# Side-chain choices in a nanobody against a RelE/StbE family toxin

A lone aspartate stood beside a stretch of oily side chains on the target, a bacterial addiction module toxin of the RelE/StbE family. The site around it was mostly helical, with additional residues from strands and a loop, and the binder was a nanobody (VHH). All structures and binding outcomes described here came from computational prediction, and none was measured in an experiment.

Target sequence: MLEIELKKKFTKDLKKYILNQKIELEVFDLVVENLRNQIPLDKRFKDHALSGTYKGCRECHIKPDVLLVYRVKDNVLTLVRLGSHSELF

Starting nanobody: EVQLVESGGGLVKPGGSLRLSCAASGFAISLFNLAWFRQAPGKEREFVSAILASGSTEYADSVKGRFTISRDNAKNSLYLQMNSLRAEDTAVYYCAARAIWFGFQLYELWGQGTLVTVSS

Predicted complex (target, then binder):
């Protein structure tokens, strides 16, 4: 089970989504739990590697308009960003 | 603009009842763990009661059976019904909201407090 690290920007992103009730926490928690246990995500989450600004990271879709940007390295799951495509890219 | 505001405090005789309210503005309480704390003069702030986002409740031993915590997500408010009040319940009562996620505290907000005085 990976250790979880939150980037400051991710914490700010998540807080905004929680305060505005824009996230389904049940689904999000399932995705994070699978990632920390290194369980492959269901294909509906469209998990894939990123390039450019987020080289070394991956993204998945919590829902069509809510993307999680994350990285796994050295037994750490790092949560980098949460937001829409336009907000992140 | 994100805030919690307590109300309903006042002077009450021993054995009396009082209902505190805590109104949230600028955010919805439904995803938050909510709690009441109190601080008597010259003492540290102490836990009174909590109601989790799940609906589970918890009470300090000193108030169990006398106080009832509740939340109304539609009115965006937290309540504390205080019955069988005693002199030792005299304190400033604070409401608090906390978001905890995978063991990380993402957010914590406190109200300004409302004074409850239990005296003859």
């Amino acid at each position: 089970m990976l250790e979880i690290e939150l980037k400051k920007k991710f914490t700010k992103d998540l807080k905004k989504y929680i305060l505005n009730q824009k996230i389904e926490l049940e689904v999000f928690d399932l995705v994070v739990e699978n990632l920390r246990n290194q369980i492959p995500l269901d294909k509906r989450f469209k998990d894939h590697a990123l390039s450019g600004t987020y080289k070394g990271c991956r993204e998945c879709h919590i829902k069509p308009d809510v993307l999680l940007v994350y990285r796994v390295k050295d037994n750490v799951l790092t949560l980098v960003r949460l937001g829409s495509h336009s907000e992140l890219f | 603009e994100v805030q919690l505001v307590e109300s309903g405090g006042g002077l009450v005789k021993p054995g009396g009842s009082l209902r505190l309210s805590c109104a949230a503005s600028g955010f919805a309480i439904s995803l938050f763990n909510l709690a009441w704390f109190r601080q008597a003069p010259g003492k540290e702030r102490e836990f009174v009661s909590a109601i989790l986002a799940s609906g589970s409740t918890e009470y300090a031993d000193s108030v169990k059976g006398r106080f009832t915590i509740s939340r109304d997500n539609a009115k965006n408010s937290l309540y504390l019904q205080m019955n069988s009040l005693r002199a030792e319940d005299t304190a400033v009562y604070y409401c608090a909201a906390r978001a905890i996620w995978f063991g990380f505290q993402l957010y914590e907000l406190w109200g300004q407090g409302t004074l409850v005085t239990v005296s003859s």

Residues are numbered sequentially along each chain, without an antibody numbering scheme.

The starting nanobody met the toxin through two of its binding loops, CDR1 and CDR3. In CDR1, Phe27 rested on the target's Leu19, Ala28 on its Gln21, Leu31 on its Ile18 and Leu25, and Phe32 on its Ile18 and Leu19. In CDR3, Trp101 sat among the target's Phe10, Leu14, Phe28, Val32 and Leu79 and formed a hydrogen bond to that aspartate, Asp29. Further along the loop, Phe102 met the target's Ile4, Asp29, Val32 and Arg36, Phe104 its Ile4 and Leu6, Leu106 its Leu14, and Tyr107 its Lys15.

Each mutant of the nanobody was made from the best design so far, the incumbent, and compared with it.

## Serine 30 to leucine

Changing serine 30 to leucine gave a mutant that was predicted to bind worse, so the starting design remained the incumbent. This CDR1 serine had only grazed the target's Gln21, and with leucine the complex could not be modelled with confidence. A larger, oily side chain may have suited that polar neighbour poorly, but there were no reliable contacts to support the idea.

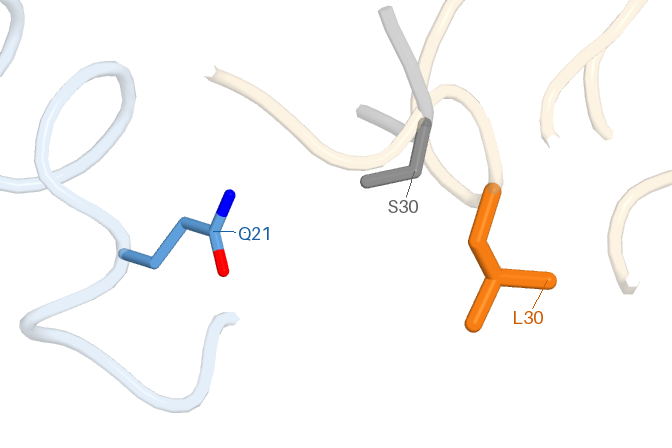
Serine 30 to leucine beside the target's Gln21, with the old side chain in gray, the new one in orange and the target residue in blue. These views use one predicted model apiece and draw its polar contacts as dashes; the text follows the consensus of the predictions, so the two can differ.

## Alanine 99 to phenylalanine

With alanine 99 changed to phenylalanine, the nanobody was expected to be a much stronger binder. The alanine, in CDR3, had made no steady contact with the toxin, whereas the ring reached the target's Ile18 and Leu25. Covering these nonpolar side chains probably outweighed the loss of the contact between the binder's Phe32 and the target's Leu19. A small residue facing an oily surface can leave room for a larger one to displace water. This mutant became the incumbent.

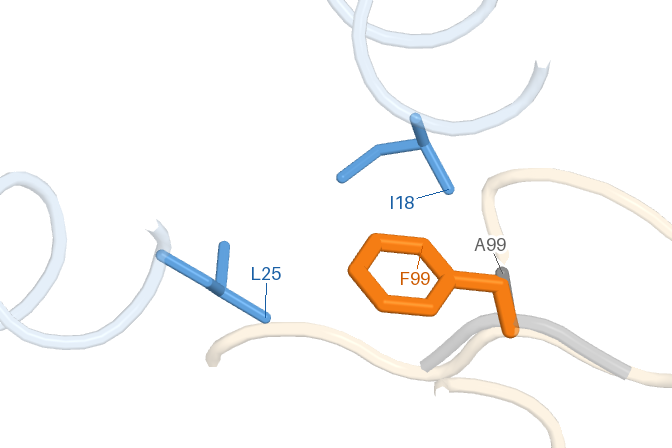
Alanine 99 to phenylalanine, with the target's Ile18 and Leu25.

## Leucine 106 to isoleucine

The mutation of leucine 106 to isoleucine was predicted to make the nanobody bind better, and it was carried forward. In the incumbent's model, this CDR3 leucine lay against the target's Leu6, on a strand. Isoleucine instead met the helical residues Thr11, Leu14 and Lys15. The two side chains have the same atoms, but isoleucine branches closer to the backbone, so the gain plausibly came from a shape that fitted the helix more closely.

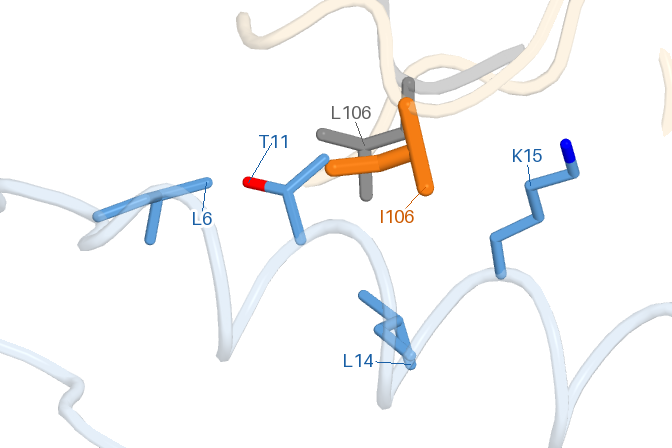
Leucine 106 to isoleucine, with the target's Leu6, Thr11, Leu14 and Lys15.

## Alanine 28 to asparagine

Predicted binding hardly moved when alanine 28 was changed to asparagine, and the incumbent stayed. By this stage the CDR1 alanine only brushed the target's Gln21, while the longer asparagine settled against it. Polar groups give up some contact with water when they meet, which may explain why the closer approach brought no clear benefit.

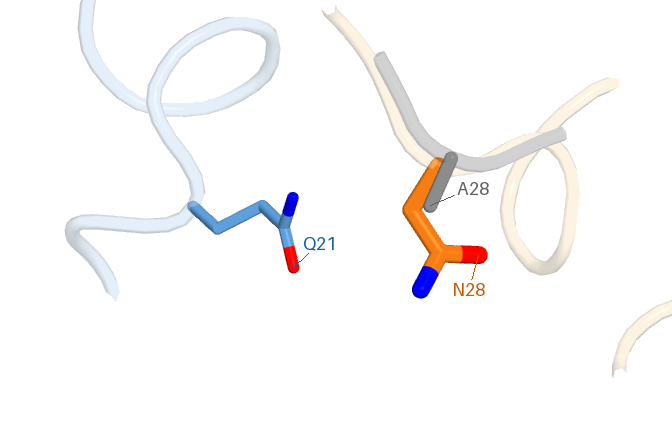
Alanine 28 to asparagine, next to the target's Gln21.

## Tyrosine 107 to alanine

Mutating tyrosine 107 to alanine was expected to yield a stronger binder, and the mutant took over as incumbent. The CDR3 tyrosine had leaned on the target's Lys15 and Leu19. Alanine kept only Lys15, and the binder's Ile106 also lost touch with the target's Thr11. These losses did not explain the improvement. The bulky ring may have been awkward to accommodate, since a side chain can touch the target and still cost more than it contributes.

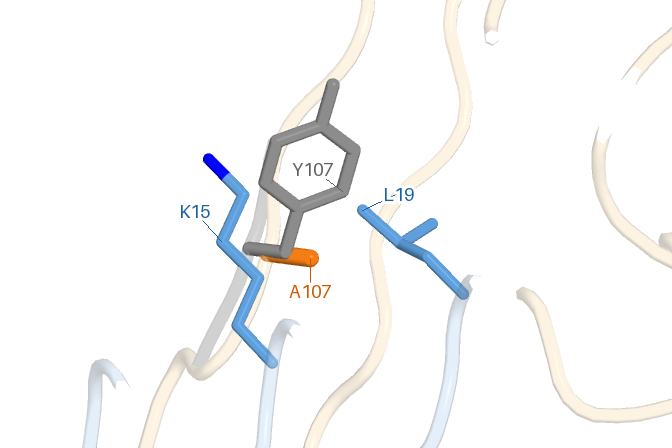
Tyrosine 107 to alanine, with the target's Lys15 and Leu19.

## Phenylalanine 104 to tyrosine

The phenylalanine 104 to tyrosine mutant was predicted to bind about as well as the incumbent and was not kept. Both rings lay on the target's strand residues Ile4 and Leu6. Tyrosine added a hydrogen bond to the backbone of Ile4, and the binder's Trp101 gained contact with Leu6. A hydroxyl already bonds to water in the free protein, so exchanging that partner for the target may have been an even trade.

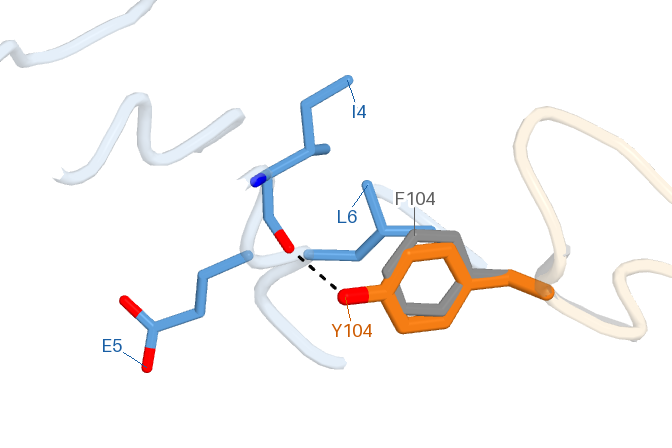
Phenylalanine 104 to tyrosine, alongside the target's Ile4, Glu5 and Leu6.

## Leucine 31 to valine

Shortening leucine 31 to valine left predicted binding essentially unchanged. Either CDR1 side chain reached the target's Leu25, which suggested that a smaller hydrophobic residue was enough for this contact. The incumbent kept its leucine.

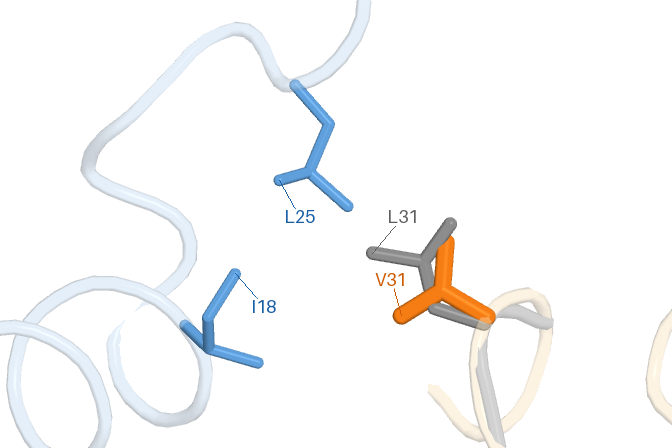
Leucine 31 to valine, with the target's Ile18 and Leu25.

## Isoleucine 106 to glutamine

A much weaker binder was expected from changing isoleucine 106 to glutamine, so isoleucine stayed. It had contacted the target's Leu14 and Lys15, whereas glutamine held only Leu14. Although lysine ends in a charge, its stem is hydrocarbon and can form part of an oily surface. Glutamine probably suffered both from losing that surface and from placing a polar amide beside a leucine.

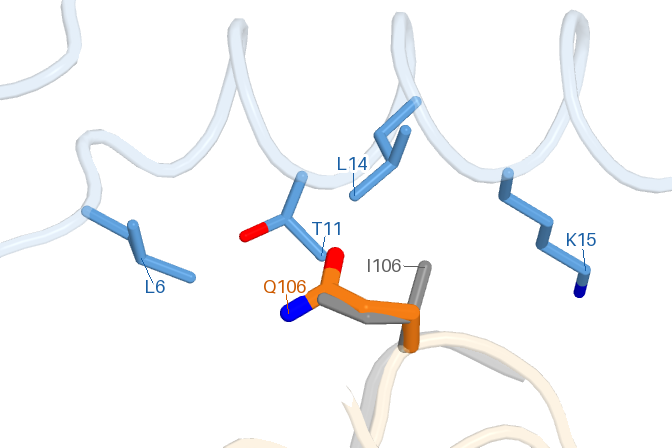
Isoleucine 106 to glutamine, with the target's Leu6, Thr11, Leu14 and Lys15.

## Leucine 109 to isoleucine

Changing leucine 109 to isoleucine made no appreciable difference to predicted binding, and the mutation was set aside. Both versions of this CDR3 residue merely skimmed the target's Leu19. The same exchange had mattered at position 106, but here there was apparently too little contact for branching to count.

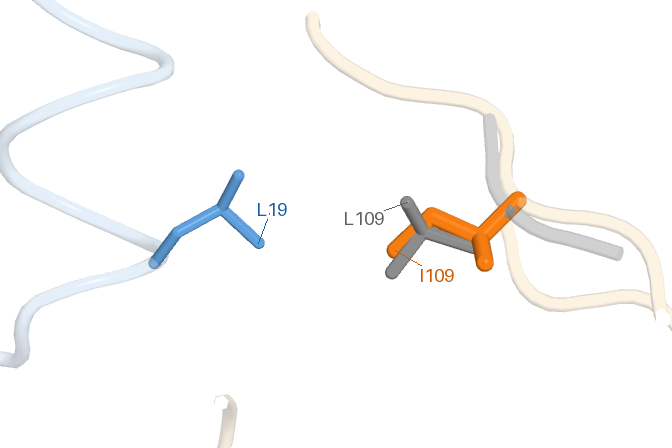
Leucine 109 to isoleucine, near the target's Leu19.

## Tryptophan 101 to aspartate

The nanobody was predicted to bind far worse after the mutation of tryptophan 101 to aspartate. Tryptophan had nestled among the target's Phe10, Leu14, Phe28, Val32 and Leu79 while hydrogen bonding to Asp29. Aspartate lost all of these contacts and brought its own negative charge close to Asp29. Lost packing and charge repulsion probably both contributed, though this mutant could not separate them. Tryptophan was retained.

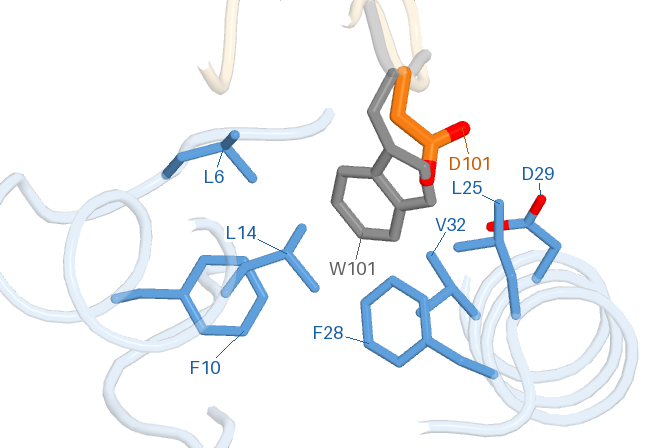
Tryptophan 101 to aspartate, with the target's Leu6, Phe10, Leu14, Leu25, Phe28, Asp29 and Val32.

## Phenylalanine 32 to aspartate

The phenylalanine 32 to aspartate mutant was expected to be a far weaker binder and was discarded. The CDR1 ring had rested on the target's Ile18, but the mutant's position on the toxin was too uncertain for its contacts to be read. One likely cost was putting a charge, which is better solvated by water, against a nonpolar surface.

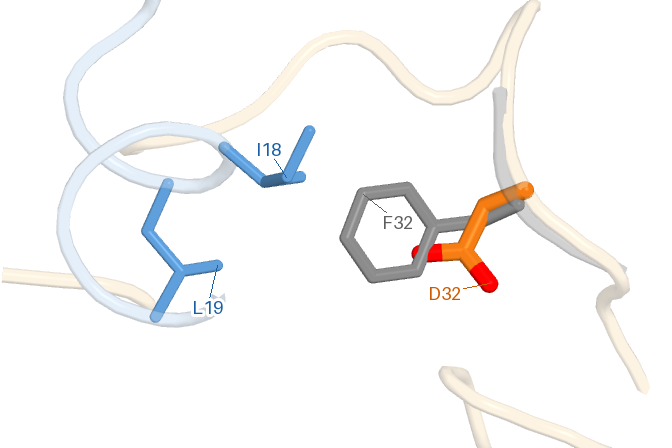
Phenylalanine 32 to aspartate, with the mutant laid onto the incumbent's pose beside the target's Ile18 and Leu19.

## Tryptophan 101 to tyrosine

Changing tryptophan 101 to tyrosine produced a mutant predicted to bind far worse, and the incumbent stood. Tyrosine preserved the hydrogen bond to the target's Asp29 and the contacts with Leu14 and Phe28, but lost Phe10, Val32 and Leu79. The binder's Phe102 also came away from Asp29. An aromatic ring with a hydrogen bond was therefore insufficient in this model. Together with the aspartate result, this suggested that the pocket needed the breadth of tryptophan's fused rings.

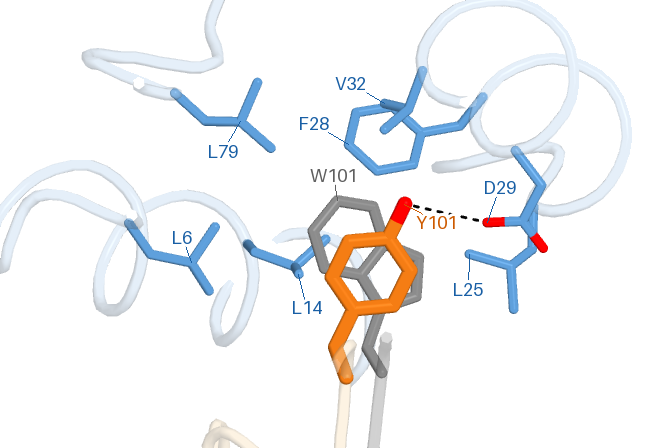
Tryptophan 101 to tyrosine, with the target's Leu6, Leu14, Leu25, Phe28, Asp29, Val32 and Leu79.

## Glycine 26 to phenylalanine

With glycine 26 mutated to phenylalanine, the nanobody was expected to be neither a stronger nor a weaker binder. This CDR1 position had at most a glancing contact with the target's Leu19, before and after. Unlike the ring at position 99, this one seemed to have no surface within easy reach, and glycine stayed.

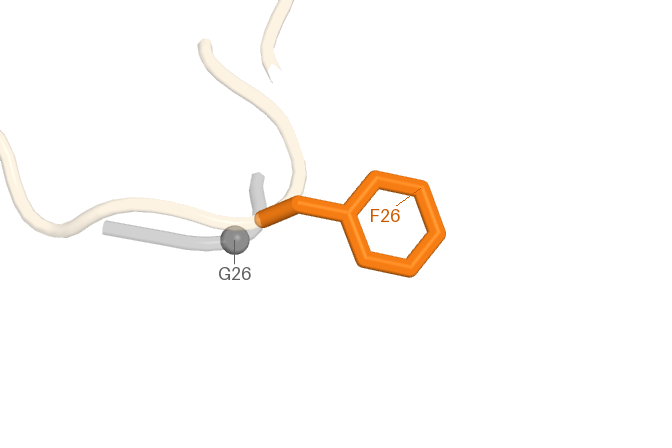
Glycine 26 to phenylalanine, with no target residue close enough to be drawn.

## Phenylalanine 102 to tyrosine

Predicted binding stayed about level on changing phenylalanine 102 to tyrosine, so the mutation was not adopted. The CDR3 phenylalanine had touched the target's Ile4, Asp29 and Val32. Tyrosine kept Ile4 and Val32, exchanged Asp29 for Glu33 and Arg36, and formed a hydrogen bond to Glu33. Elsewhere, the binder's Phe32 regained the target's Leu19, and its Trp101 picked up Leu6. The charged neighbours probably made a hydroxyl tolerable, but the added contacts did not translate into a predicted gain.

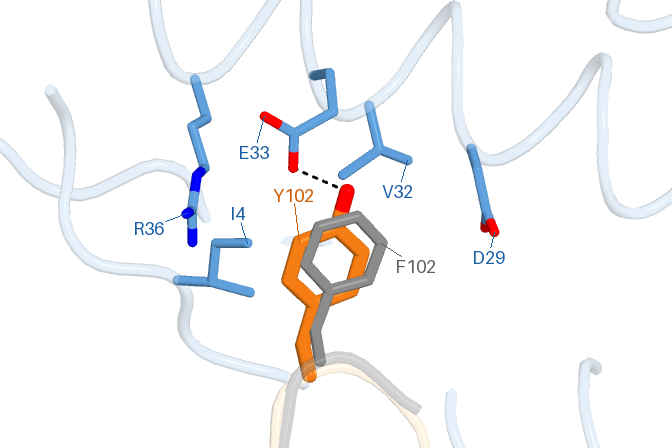
Phenylalanine 102 to tyrosine, with the target's Ile4, Asp29, Val32, Glu33 and Arg36.

## Phenylalanine 32 to leucine

Mutating phenylalanine 32 to leucine was expected to give a weaker binder, and phenylalanine remained. Leucine met the target's Leu19 in place of Ile18. Its CDR1 neighbours changed partners too: Leu31 moved from the target's Leu25 to Ile18, and Ser30 gained a hydrogen bond to the target's Gln21. Hydrophobicity alone seemed insufficient here, perhaps because the flat ring helped to seat the loop.

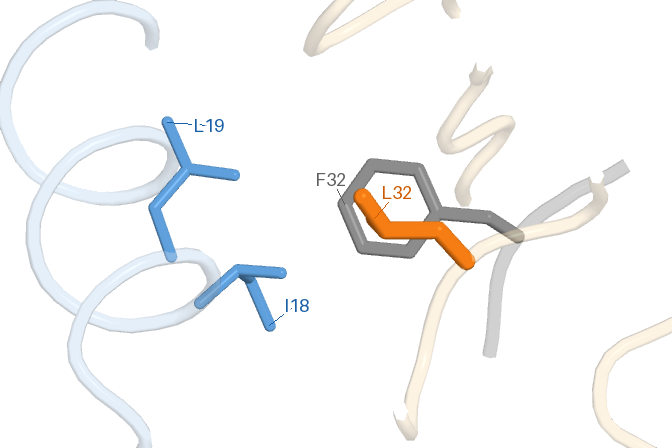
Phenylalanine 32 to leucine, with the target's Ile18 and Leu19.

## Phenylalanine 32 to tyrosine

The phenylalanine 32 to tyrosine mutant was predicted to bind worse and did not replace the incumbent. Both rings rested on the target's Ile18, so the contacts offered no explanation. Taken with the aspartate and leucine mutants, the result suggested a preference for a side chain that was both aromatic and wholly nonpolar.

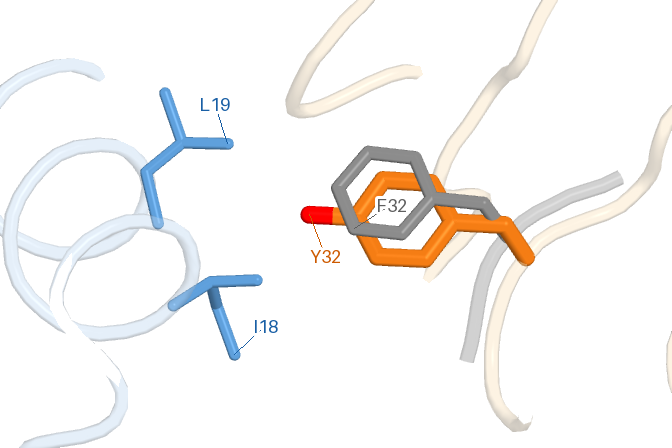
Phenylalanine 32 to tyrosine, with the target's Ile18 and Leu19.

## The final design

The best design overall carried three CDR3 mutations: alanine 99 to phenylalanine, leucine 106 to isoleucine and tyrosine 107 to alanine. It was predicted to bind far better than the starting nanobody, and its interface was modelled with confidence.

Final nanobody: EVQLVESGGGLVKPGGSLRLSCAASGFAISLFNLAWFRQAPGKEREFVSAILASGSTEYADSVKGRFTISRDNAKNSLYLQMNSLRAEDTAVYYCAARFIWFGFQIAELWGQGTLVTVSS

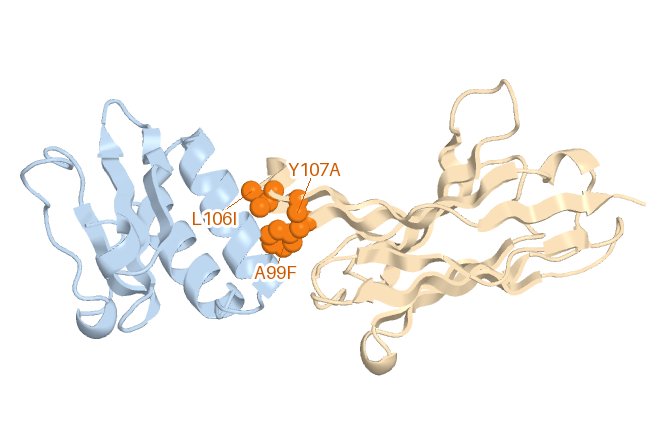
The whole final complex, with the target in pale blue, the binder in pale orange and the side chains that differ from the start as orange spheres.

## What this target wanted from a binder

The predictions favored a largely hydrophobic interface with closely matched shapes. In the binder's CDR3, that meant tryptophan at 101 to span the pocket beside the target's Asp29, phenylalanine at 99 to cover its Ile18 and Leu25, and isoleucine at 106 against its Leu14 and Lys15. Small alanine was preferred to tyrosine at 107, while either phenylalanine or tyrosine served at 102 and 104. In CDR1, phenylalanine was the favored residue at 32, against the target's Ile18, and either leucine or valine served at 31.

The predictions argued against aspartate at binder positions 32 and 101, glutamine at 106 and leucine at 30. Even conservative replacements were disfavored at the most selective positions, namely tyrosine at 101 and leucine or tyrosine at 32. Extra hydrogen bonds from 102 or 104 made little difference, as did the mutations at peripheral positions 26, 28 and 109. Added bulk was favored where it reached the toxin's nonpolar surface and fitted against it.